The target is a STAS/SEC14 domain-containing protein from Alphaproteobacteria, and the binder is a 64-residue minibinder.

Target sequence: MPVTIDTDEKLQRVIVTISEGTRWASFEAATLSTIAIEPDLTEWTWIIDDRGPIEDIDVAGVARLGAEFQRRVRDPLRRTYTVVVTTDRFFDTWLTVVDMNHGARKHLTAPTLPAAYALVDKLTAE

Starting binder sequence: HSRAIERARRLLEEGATQEEILEVYRAFKEEYRERVARGEDPEEFVAEGRRLLVLLRLQYLARQ

Predicted starting complex, target first:
């Protein structure tokens, strides 16, 4: 299973698990399909457990995801969050480029999945 | 002695696209892996790489 997308309806969270060797195109396709079927997910918190990690991130693909999220959100000014689980020492600095394509959605990192859940708990309690 | 650092500094002088910033990020990630594999302490390299990536983003935003 290269990309698994699970939802937590009670907490309004999307949990993406990206397995080893997964390509950007698979992640993009799974994400686009998911929000096409259920557009309300564009206003939920997303946690991306990138176990690969994906090595072939596509700038045009990032823009495509951003455009589709923005097209589907009901409140474009609502602050929403995506947390990427990664130990990459540079990834958070690059995620500021992603933020430019995703409107009010802020992208953050956490070093482990439990740390990502803790961060999301904090962000959604405020 | 770092190709990623030289590339980042050149792009700061010339201006970088989003794609070029991604390429610099990949170069830092790759060189980090190489340095760790050689047994080097990566912390100064990481600190400099992070600083340069922030500067590239700030310059990019200022030009929009």
């Amino acid at each position: 299973m290269p990309v698994t997308i699970d939802t937590d309806e009670k907490l309004q969270r999307v949990i993406v698990t990206i397995s080893e060797g997964t390509r950007w195109a698979s992640f993009e396709a799974a994400t686009l399909s998911t929000i096409a079927i259920e557009p309300d997910l564009t206003e939920w918190t997303w946690i991306i457990d990138d176990r690969g990690p994906i090595e072939d991130i596509d700038v045009a693909g990032v823009a495509r995801l951003g455009a589709e999220f923005q097209r589907r959100v009901r409140d474009p000014l609502r602050r929403t969050y995506t947390v990427v689980v990664t130990t990459d020492r540079f990834f958070d600095t690059w995620l500021t480029v992603v933020d430019m394509n995703h409107g009010a959605r802020k992208h953050l990192t956490a070093p482990t999945l439990p740390a990502a859940y803790a961060l999301v708990d904090k962000l959604t309690a405020e | 002695h770092s190709r990623a650092i030289e590339r980042a500094r050149r792009l700061l002088e010339e201006g970088a696209t989003q794609e070029e910033i991604l390429e610099v990020y990949r170069a830092f990630k790759e060189e980090y892996r190489e340095r760790v594999a050689r047994g080097e302490d990566p912390e100064e390299f990481v600190a400099e790489g992070r600083r340069l990536l922030v500067l590239l983003r700030l310059q990019y935003l200022a030009r929009q």

Every structure described here is a predicted model, and every binding outcome is computed from the interface in such a model, not measured in an experiment.

## Variant 1: L to I at position 61

The first mutation, L to I at position 61 in the binder's helix 3, leaves predicted binding about level with the starting design, which remains the incumbent. L61 rests against target M100, and I61 does the same. The two side chains are equally greasy and nearly equal in size, so a flat result is plausible: the swap changes the shape of the contact more than its nature.

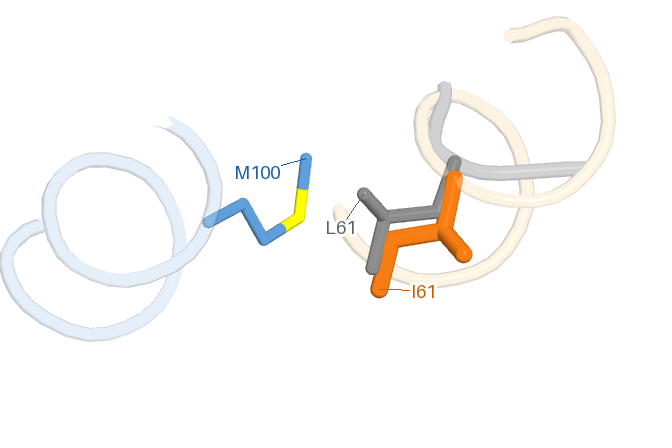
Close-up of L61I, with the old side chain in gray, the new one in orange and target residue M100 in blue. Each close-up shows one of several predicted models, with close polar atoms joined by dashes; a bond that most other predictions lack is treated as absent in the text.

## Variant 2: E to Y at position 43

E to Y at position 43, in helix 3, brings a large predicted loss, and the incumbent stays. In the incumbent, E43 forms a salt bridge with target R89. Y43 has no lasting contact with the target, and the whole binder settles in a shifted pose. There, binder Q18 gains hydrogen bonds to D58 and to the backbone of V59, while Q18 loses V97, L22 loses V59 and Y25 loses F91. The likely reason is charge: tyrosine is neutral and cannot replace the salt bridge. Because the pose also moves, the loss may not come from position 43 alone.

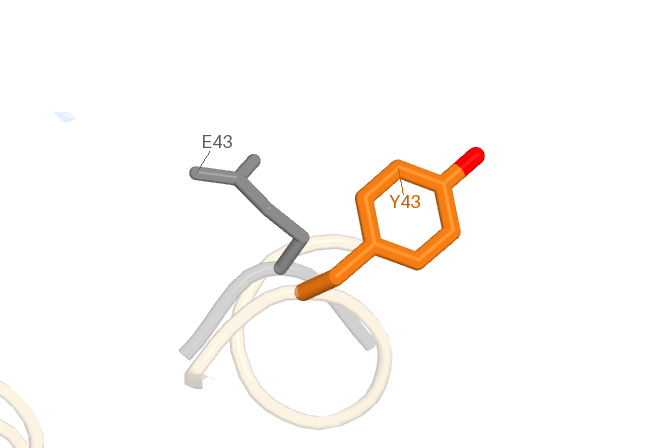
Close-up of E43Y, with the old binder laid onto the new pose and no target residue close enough to be drawn.

## Variant 3: Y to F at position 32

With Y to F at position 32, in helix 2, the variant ranks level with the incumbent in silico, and the incumbent is kept. Y32 lies against target R89 and F90, and F32 covers the same pair. The mutation removes only a hydroxyl group, which makes no hydrogen bond to the target in this model. What the two residues share, an aromatic ring, is probably what counts here.

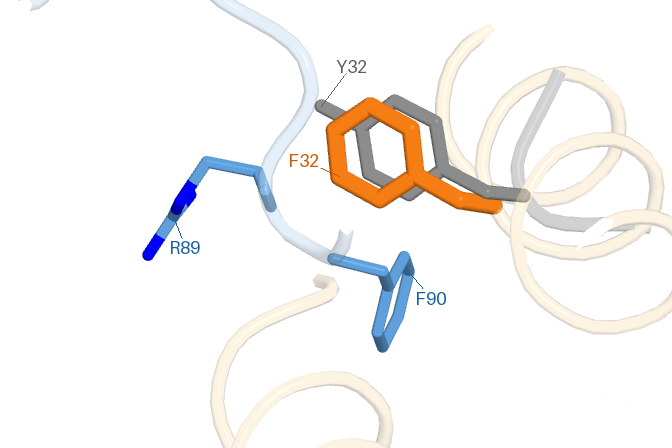
Close-up of Y32F, with target residues R89 and F90.

## Variant 4: Y to L at position 25

Y to L at position 25, in the middle of helix 2, is predicted to impair binding severely, so the incumbent is unchanged. Y25 hydrogen-bonds to target D88 and also lies against D88, F90, F91 and W94. L25 keeps only F90 and W94. Nearby, binder R26 loses its hydrogen bond to the backbone of I57. Leucine is greasy but has neither a ring nor a polar group, so it can satisfy the hydrophobic part of this site and not the acidic part. That mismatch is a reasonable explanation for the size of the loss.

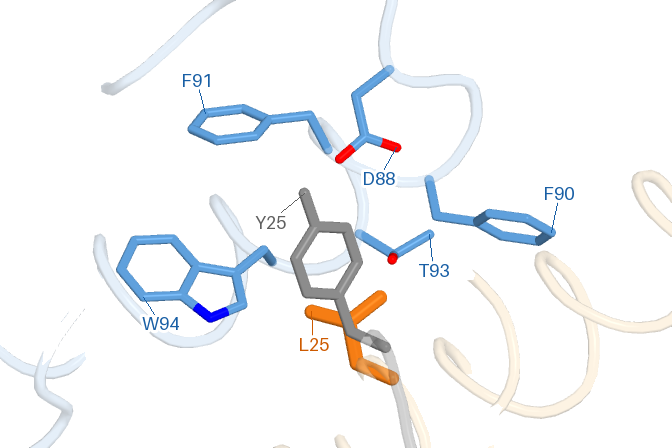
Close-up of Y25L, with target residues D88, F90, F91, T93 and W94.

## Variant 5: E to R at position 43

Position 43 now receives the opposite charge, E to R, and the variant ranks far lower in the predictions; the incumbent holds. The salt bridge between E43 and target R89 disappears, and R43 finds no steady partner on the target. Two arginines repel each other, so a positive side chain is poorly suited to a place facing R89. Unlike the tyrosine variant, this one comes with no noted shift in pose, which strengthens the inference that the negative charge matters.

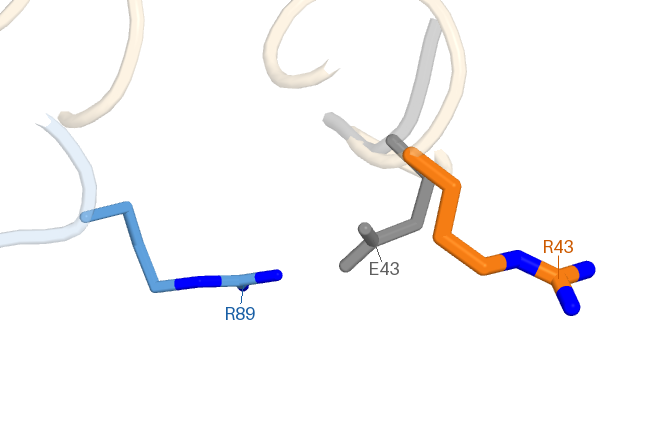
Close-up of E43R, with target residue R89.

## Variant 6: R to L at position 57

R to L at position 57, in helix 3, gives a plain predicted gain, and this variant becomes the incumbent. R57 reaches target T96 with a hydrogen bond and some packing. L57 instead nestles among V59, T93, W94 and V97, a mostly hydrophobic patch where a greasy side chain should be more at home than a charged one. Elsewhere, Q18 exchanges V97 for V59, including a hydrogen bond to its backbone, and Y25 gains a hydrogen bond to W94 while no longer packing on D88. L22 loses V59. These rearrangements may share in the gain.

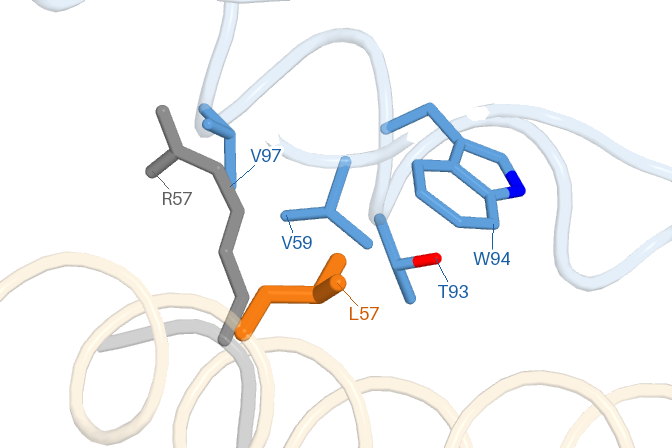
Close-up of R57L, with the old binder laid onto the new pose and target residues V59, T93, W94 and V97.

## Variant 7: A to R at position 47

A to R at position 47, in helix 3, makes no real difference to predicted binding, and the incumbent carries on. A47 has no steady contact with the target, and neither does the much longer R47. With nothing touched before or after, the contacts offer no reason to expect a change.

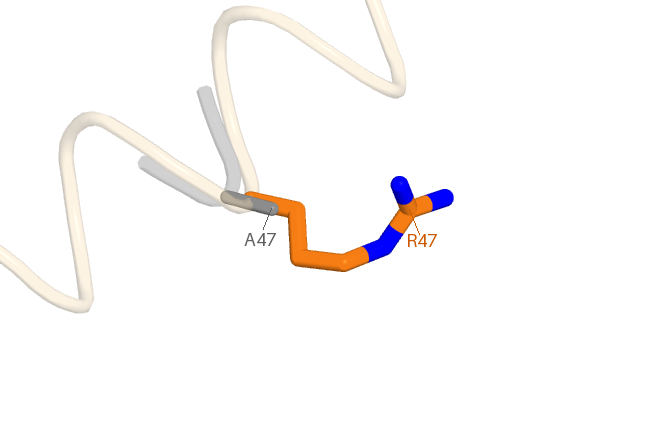
Close-up of A47R, with no target residue close enough to be drawn.

## Variant 8: L to K at position 61

Replacing L with K at position 61 yields a predicted tie, so the incumbent remains. In the current model L61 sits against target V59. K61 turns to V97 and adds a hydrogen bond to N101. Meanwhile Y25 recovers its packing on D88 but gives up its hydrogen bond to W94. The new polar contact brings no visible advantage, perhaps because it is offset by the loss of greasy contact with V59.

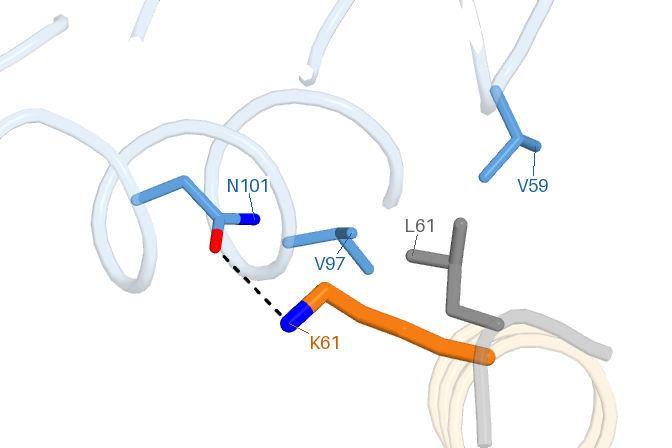
Close-up of L61K, with target residues V59, V97 and N101.

## Variant 9: V to S at position 54

V to S at position 54, in helix 3, leaves the variant and the incumbent ranking about equally, and the mutation is not carried forward. V54 packs against target T93 and T96; the smaller, more polar S54 only grazes them. Since weakening this contact costs little in the prediction, position 54 appears to contribute modestly to the interface.

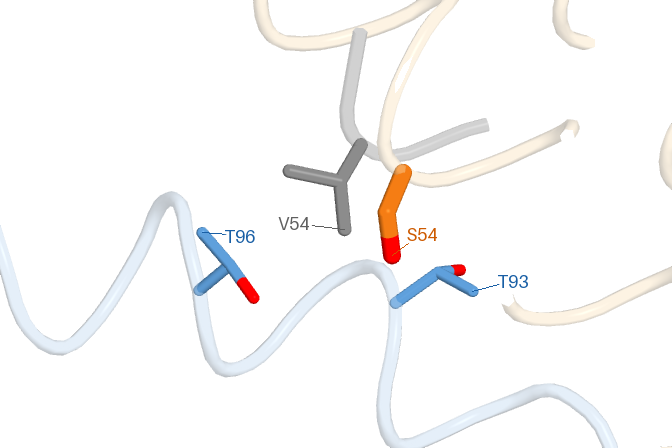
Close-up of V54S, with target residues T93 and T96.

## Variant 10: L to I at position 57

L to I at position 57 outperforms the incumbent in silico and takes its place. L57 touches target V59, T93, W94 and V97, whereas I57 keeps W94 and V97 only. Binder L61 picks up packing on A63. The side chain remains hydrophobic, in keeping with its surroundings, but the local contacts become fewer, so they do not explain why isoleucine should rank above leucine. The preference is best taken as a predicted result without a clear cause.

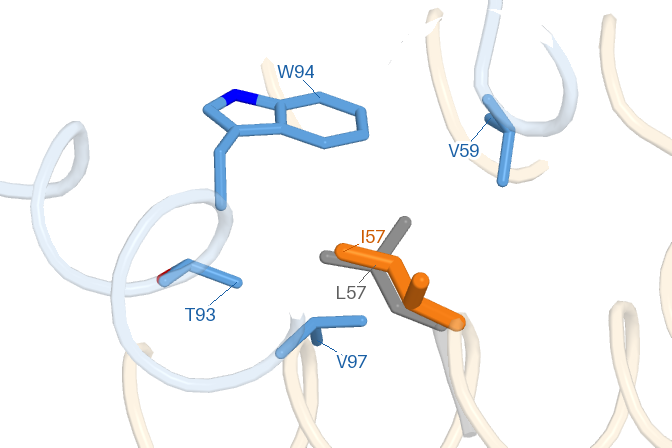
Close-up of L57I, with target residues V59, T93, W94 and V97.

## Variant 11: Y to F at position 32

Y to F at position 32 is tried again on the new background, and once more predicted binding is essentially unchanged; the incumbent keeps its tyrosine. This time Y32 does hydrogen-bond to target R89, and F32 loses that bond while still lying on R89 and F90. I57 gains contact with V59, and L61 with A60. The hydrogen bond seems to be worth little here, or else the small gains elsewhere make up for it.

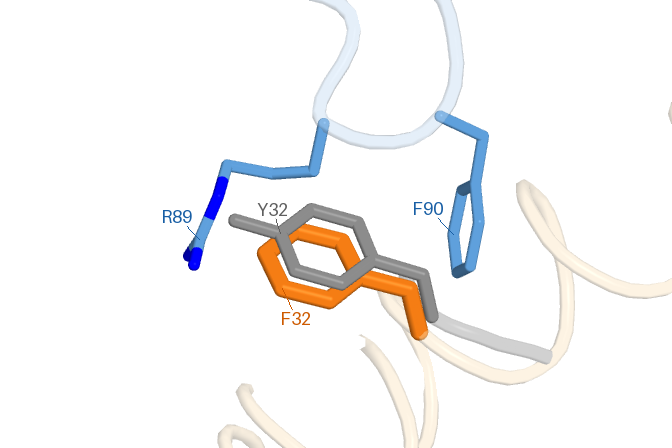
Close-up of Y32F on the later background, with target residues R89 and F90.

## Variant 12: V to A at position 46

V to A at position 46, in helix 3, is predicted to impair binding, and the incumbent stands. V46 packs on target R89 and F90; A46 reaches only F90. R50 gains packing on F90 and I57 on V59, yet the variant still ranks lower. Alanine is hydrophobic but small, so the likeliest cause is the side-chain bulk lost beside R89.

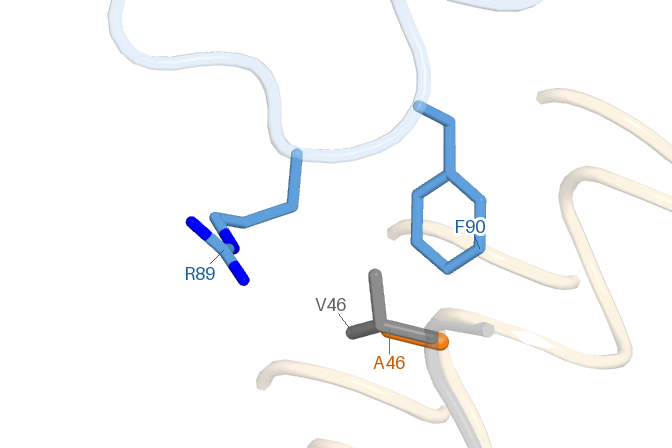
Close-up of V46A, with target residues R89 and F90.

## Variant 13: F to M at position 45

F to M at position 45, near the start of helix 3, produces no clear predicted change, leaving the incumbent in place. F45 packs on target F90, while M45 makes only slight contact with it. Both side chains are large and hydrophobic, which may be enough at this spot, and other binder residues also cover F90.

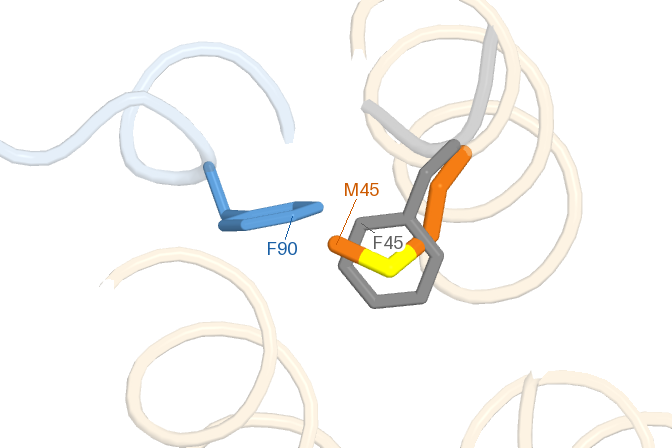
Close-up of F45M, with target residue F90.

## Variant 14: Q to N at position 18

Q to N at position 18, in helix 2, is predicted to improve binding, and the variant becomes the incumbent. Q18 packs on target D58 and V59 and hydrogen-bonds to the backbone of V59 and A60. N18, one carbon shorter with the same amide group, hydrogen-bonds to the backbone of I57 and V59 and still packs on V59. Binder I21 and I57 both gain contact with V59. A plausible reading is that the shorter side chain keeps the polar pairing while letting hydrophobic neighbors come closer.

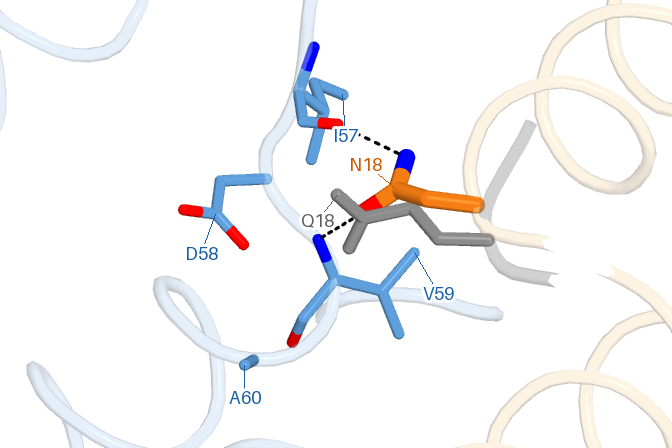
Close-up of Q18N, with target residues I57, D58, V59 and A60.

## Variant 15: N to W at position 18

N to W at position 18 causes a large predicted loss, and the incumbent keeps its asparagine. W18 retains a hydrogen bond to the backbone of target I57 but loses the one to V59, while packing on V59 and W94. Around it, I21 loses V59, L22 loses I57 and Y25 loses D88. Tryptophan is far bulkier than asparagine and probably crowds these neighbors, so its own extra packing does not compensate.

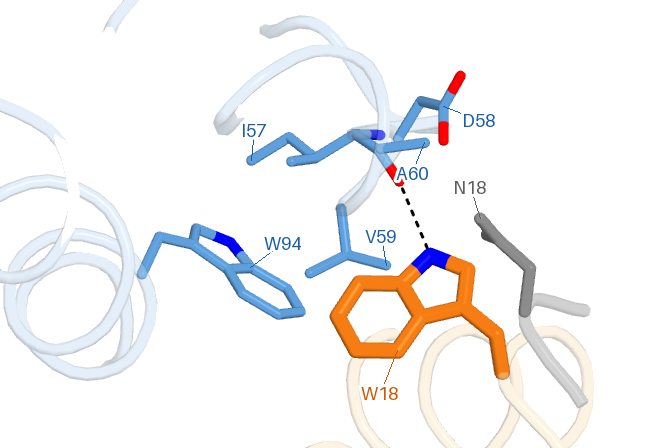
Close-up of N18W, with target residues I57, D58, V59, A60 and W94.

## Variant 16: F to L at position 28

With F to L at position 28, in helix 2, predicted binding holds steady, and the incumbent is retained. F28 packs on target F90, and so does L28. Either hydrophobic side chain seems able to cover this part of F90, so an aromatic ring does not appear essential at position 28.

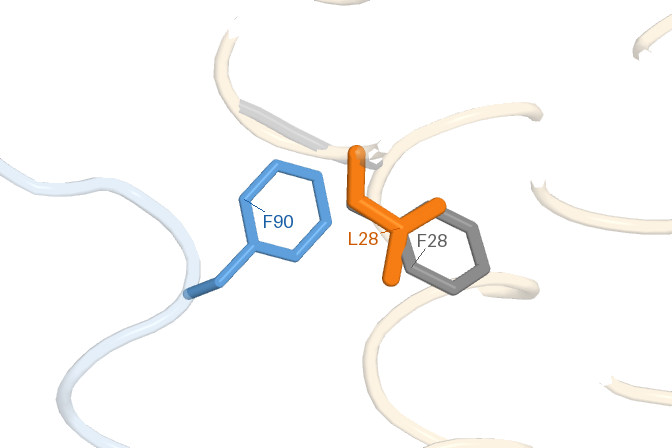
Close-up of F28L, with target residue F90.

## Variant 17: F to Y at position 45

F to Y at position 45 ranks no differently from the incumbent in any meaningful way, and the phenylalanine stays. Y45 packs on target F90 just as F45 does. The added hydroxyl makes no new contact with the target, which fits the flat outcome.

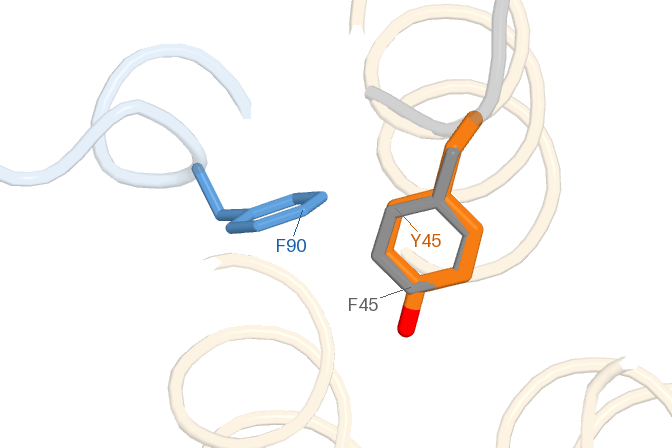
Close-up of F45Y, with target residue F90.

## Variant 18: V to I at position 54

V to I at position 54 also comes out even in the predictions, and the incumbent is not replaced. I54 packs on target T93 and T96, the same residues V54 touches. The slightly larger hydrophobic side chain reaches nothing new, so there is little reason for the ranking to move.

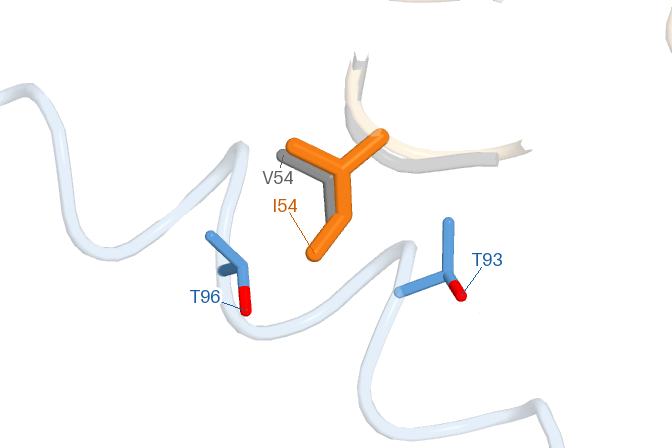
Close-up of V54I, with target residues T93 and T96.

## The final design

The best design overall is the Q18N variant, which also carries I57 in place of the original R57. It is predicted to bind far better than the starting design, and its modelled interface is confident.

Final binder sequence: HSRAIERARRLLEEGATNEEILEVYRAFKEEYRERVARGEDPEEFVAEGRRLLVLLILQYLARQ

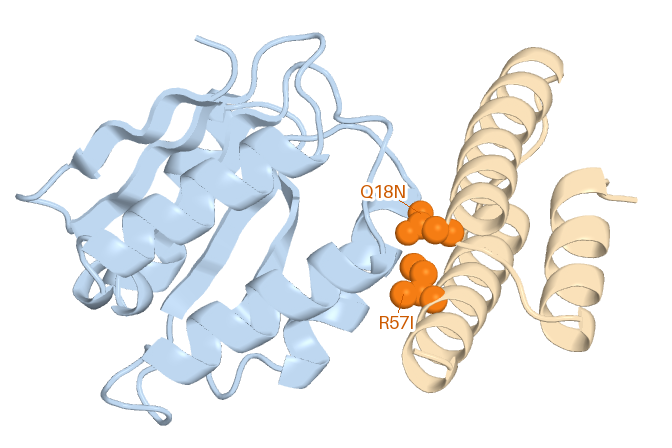
The whole final complex, with the target in pale blue, the binder in pale orange and the side chains that differ from the start as orange spheres.

## What this target wants from a binder

The predictions favor a two-helix surface that is greasy in the middle and carefully charged at one edge. On helix 3, position 57 faces target V59, W94 and V97 and favors a hydrophobic side chain: leucine ranks above arginine, and isoleucine above leucine, although the contacts do not explain that second step. Position 46 favors valine over alanine, consistent with a need for bulk beside R89 and F90.

Position 43 favors a negative charge opposite R89. Both the neutral tyrosine and the positive arginine rank far lower there, though the tyrosine variant also shifts the pose. On helix 2, position 25 favors tyrosine, which combines a ring for F90 and W94 with a polar group for D88; leucine supplies only the greasy part. Position 18 favors a compact amide that reaches the target's backbone around I57 and V59. Asparagine ranks above glutamine, and bulky tryptophan is best avoided.

Other positions are more forgiving. Position 32 accepts tyrosine or phenylalanine, position 28 phenylalanine or leucine, and position 45 phenylalanine, tyrosine or methionine, all around F90. Positions 54 and 61 also tolerate the changes tried, including polar ones, and position 47 makes no steady contact. Binder K29, R50 and L53 touch D88, R89, F90 and T93 in the final model, but no variant tests them, so their importance remains open.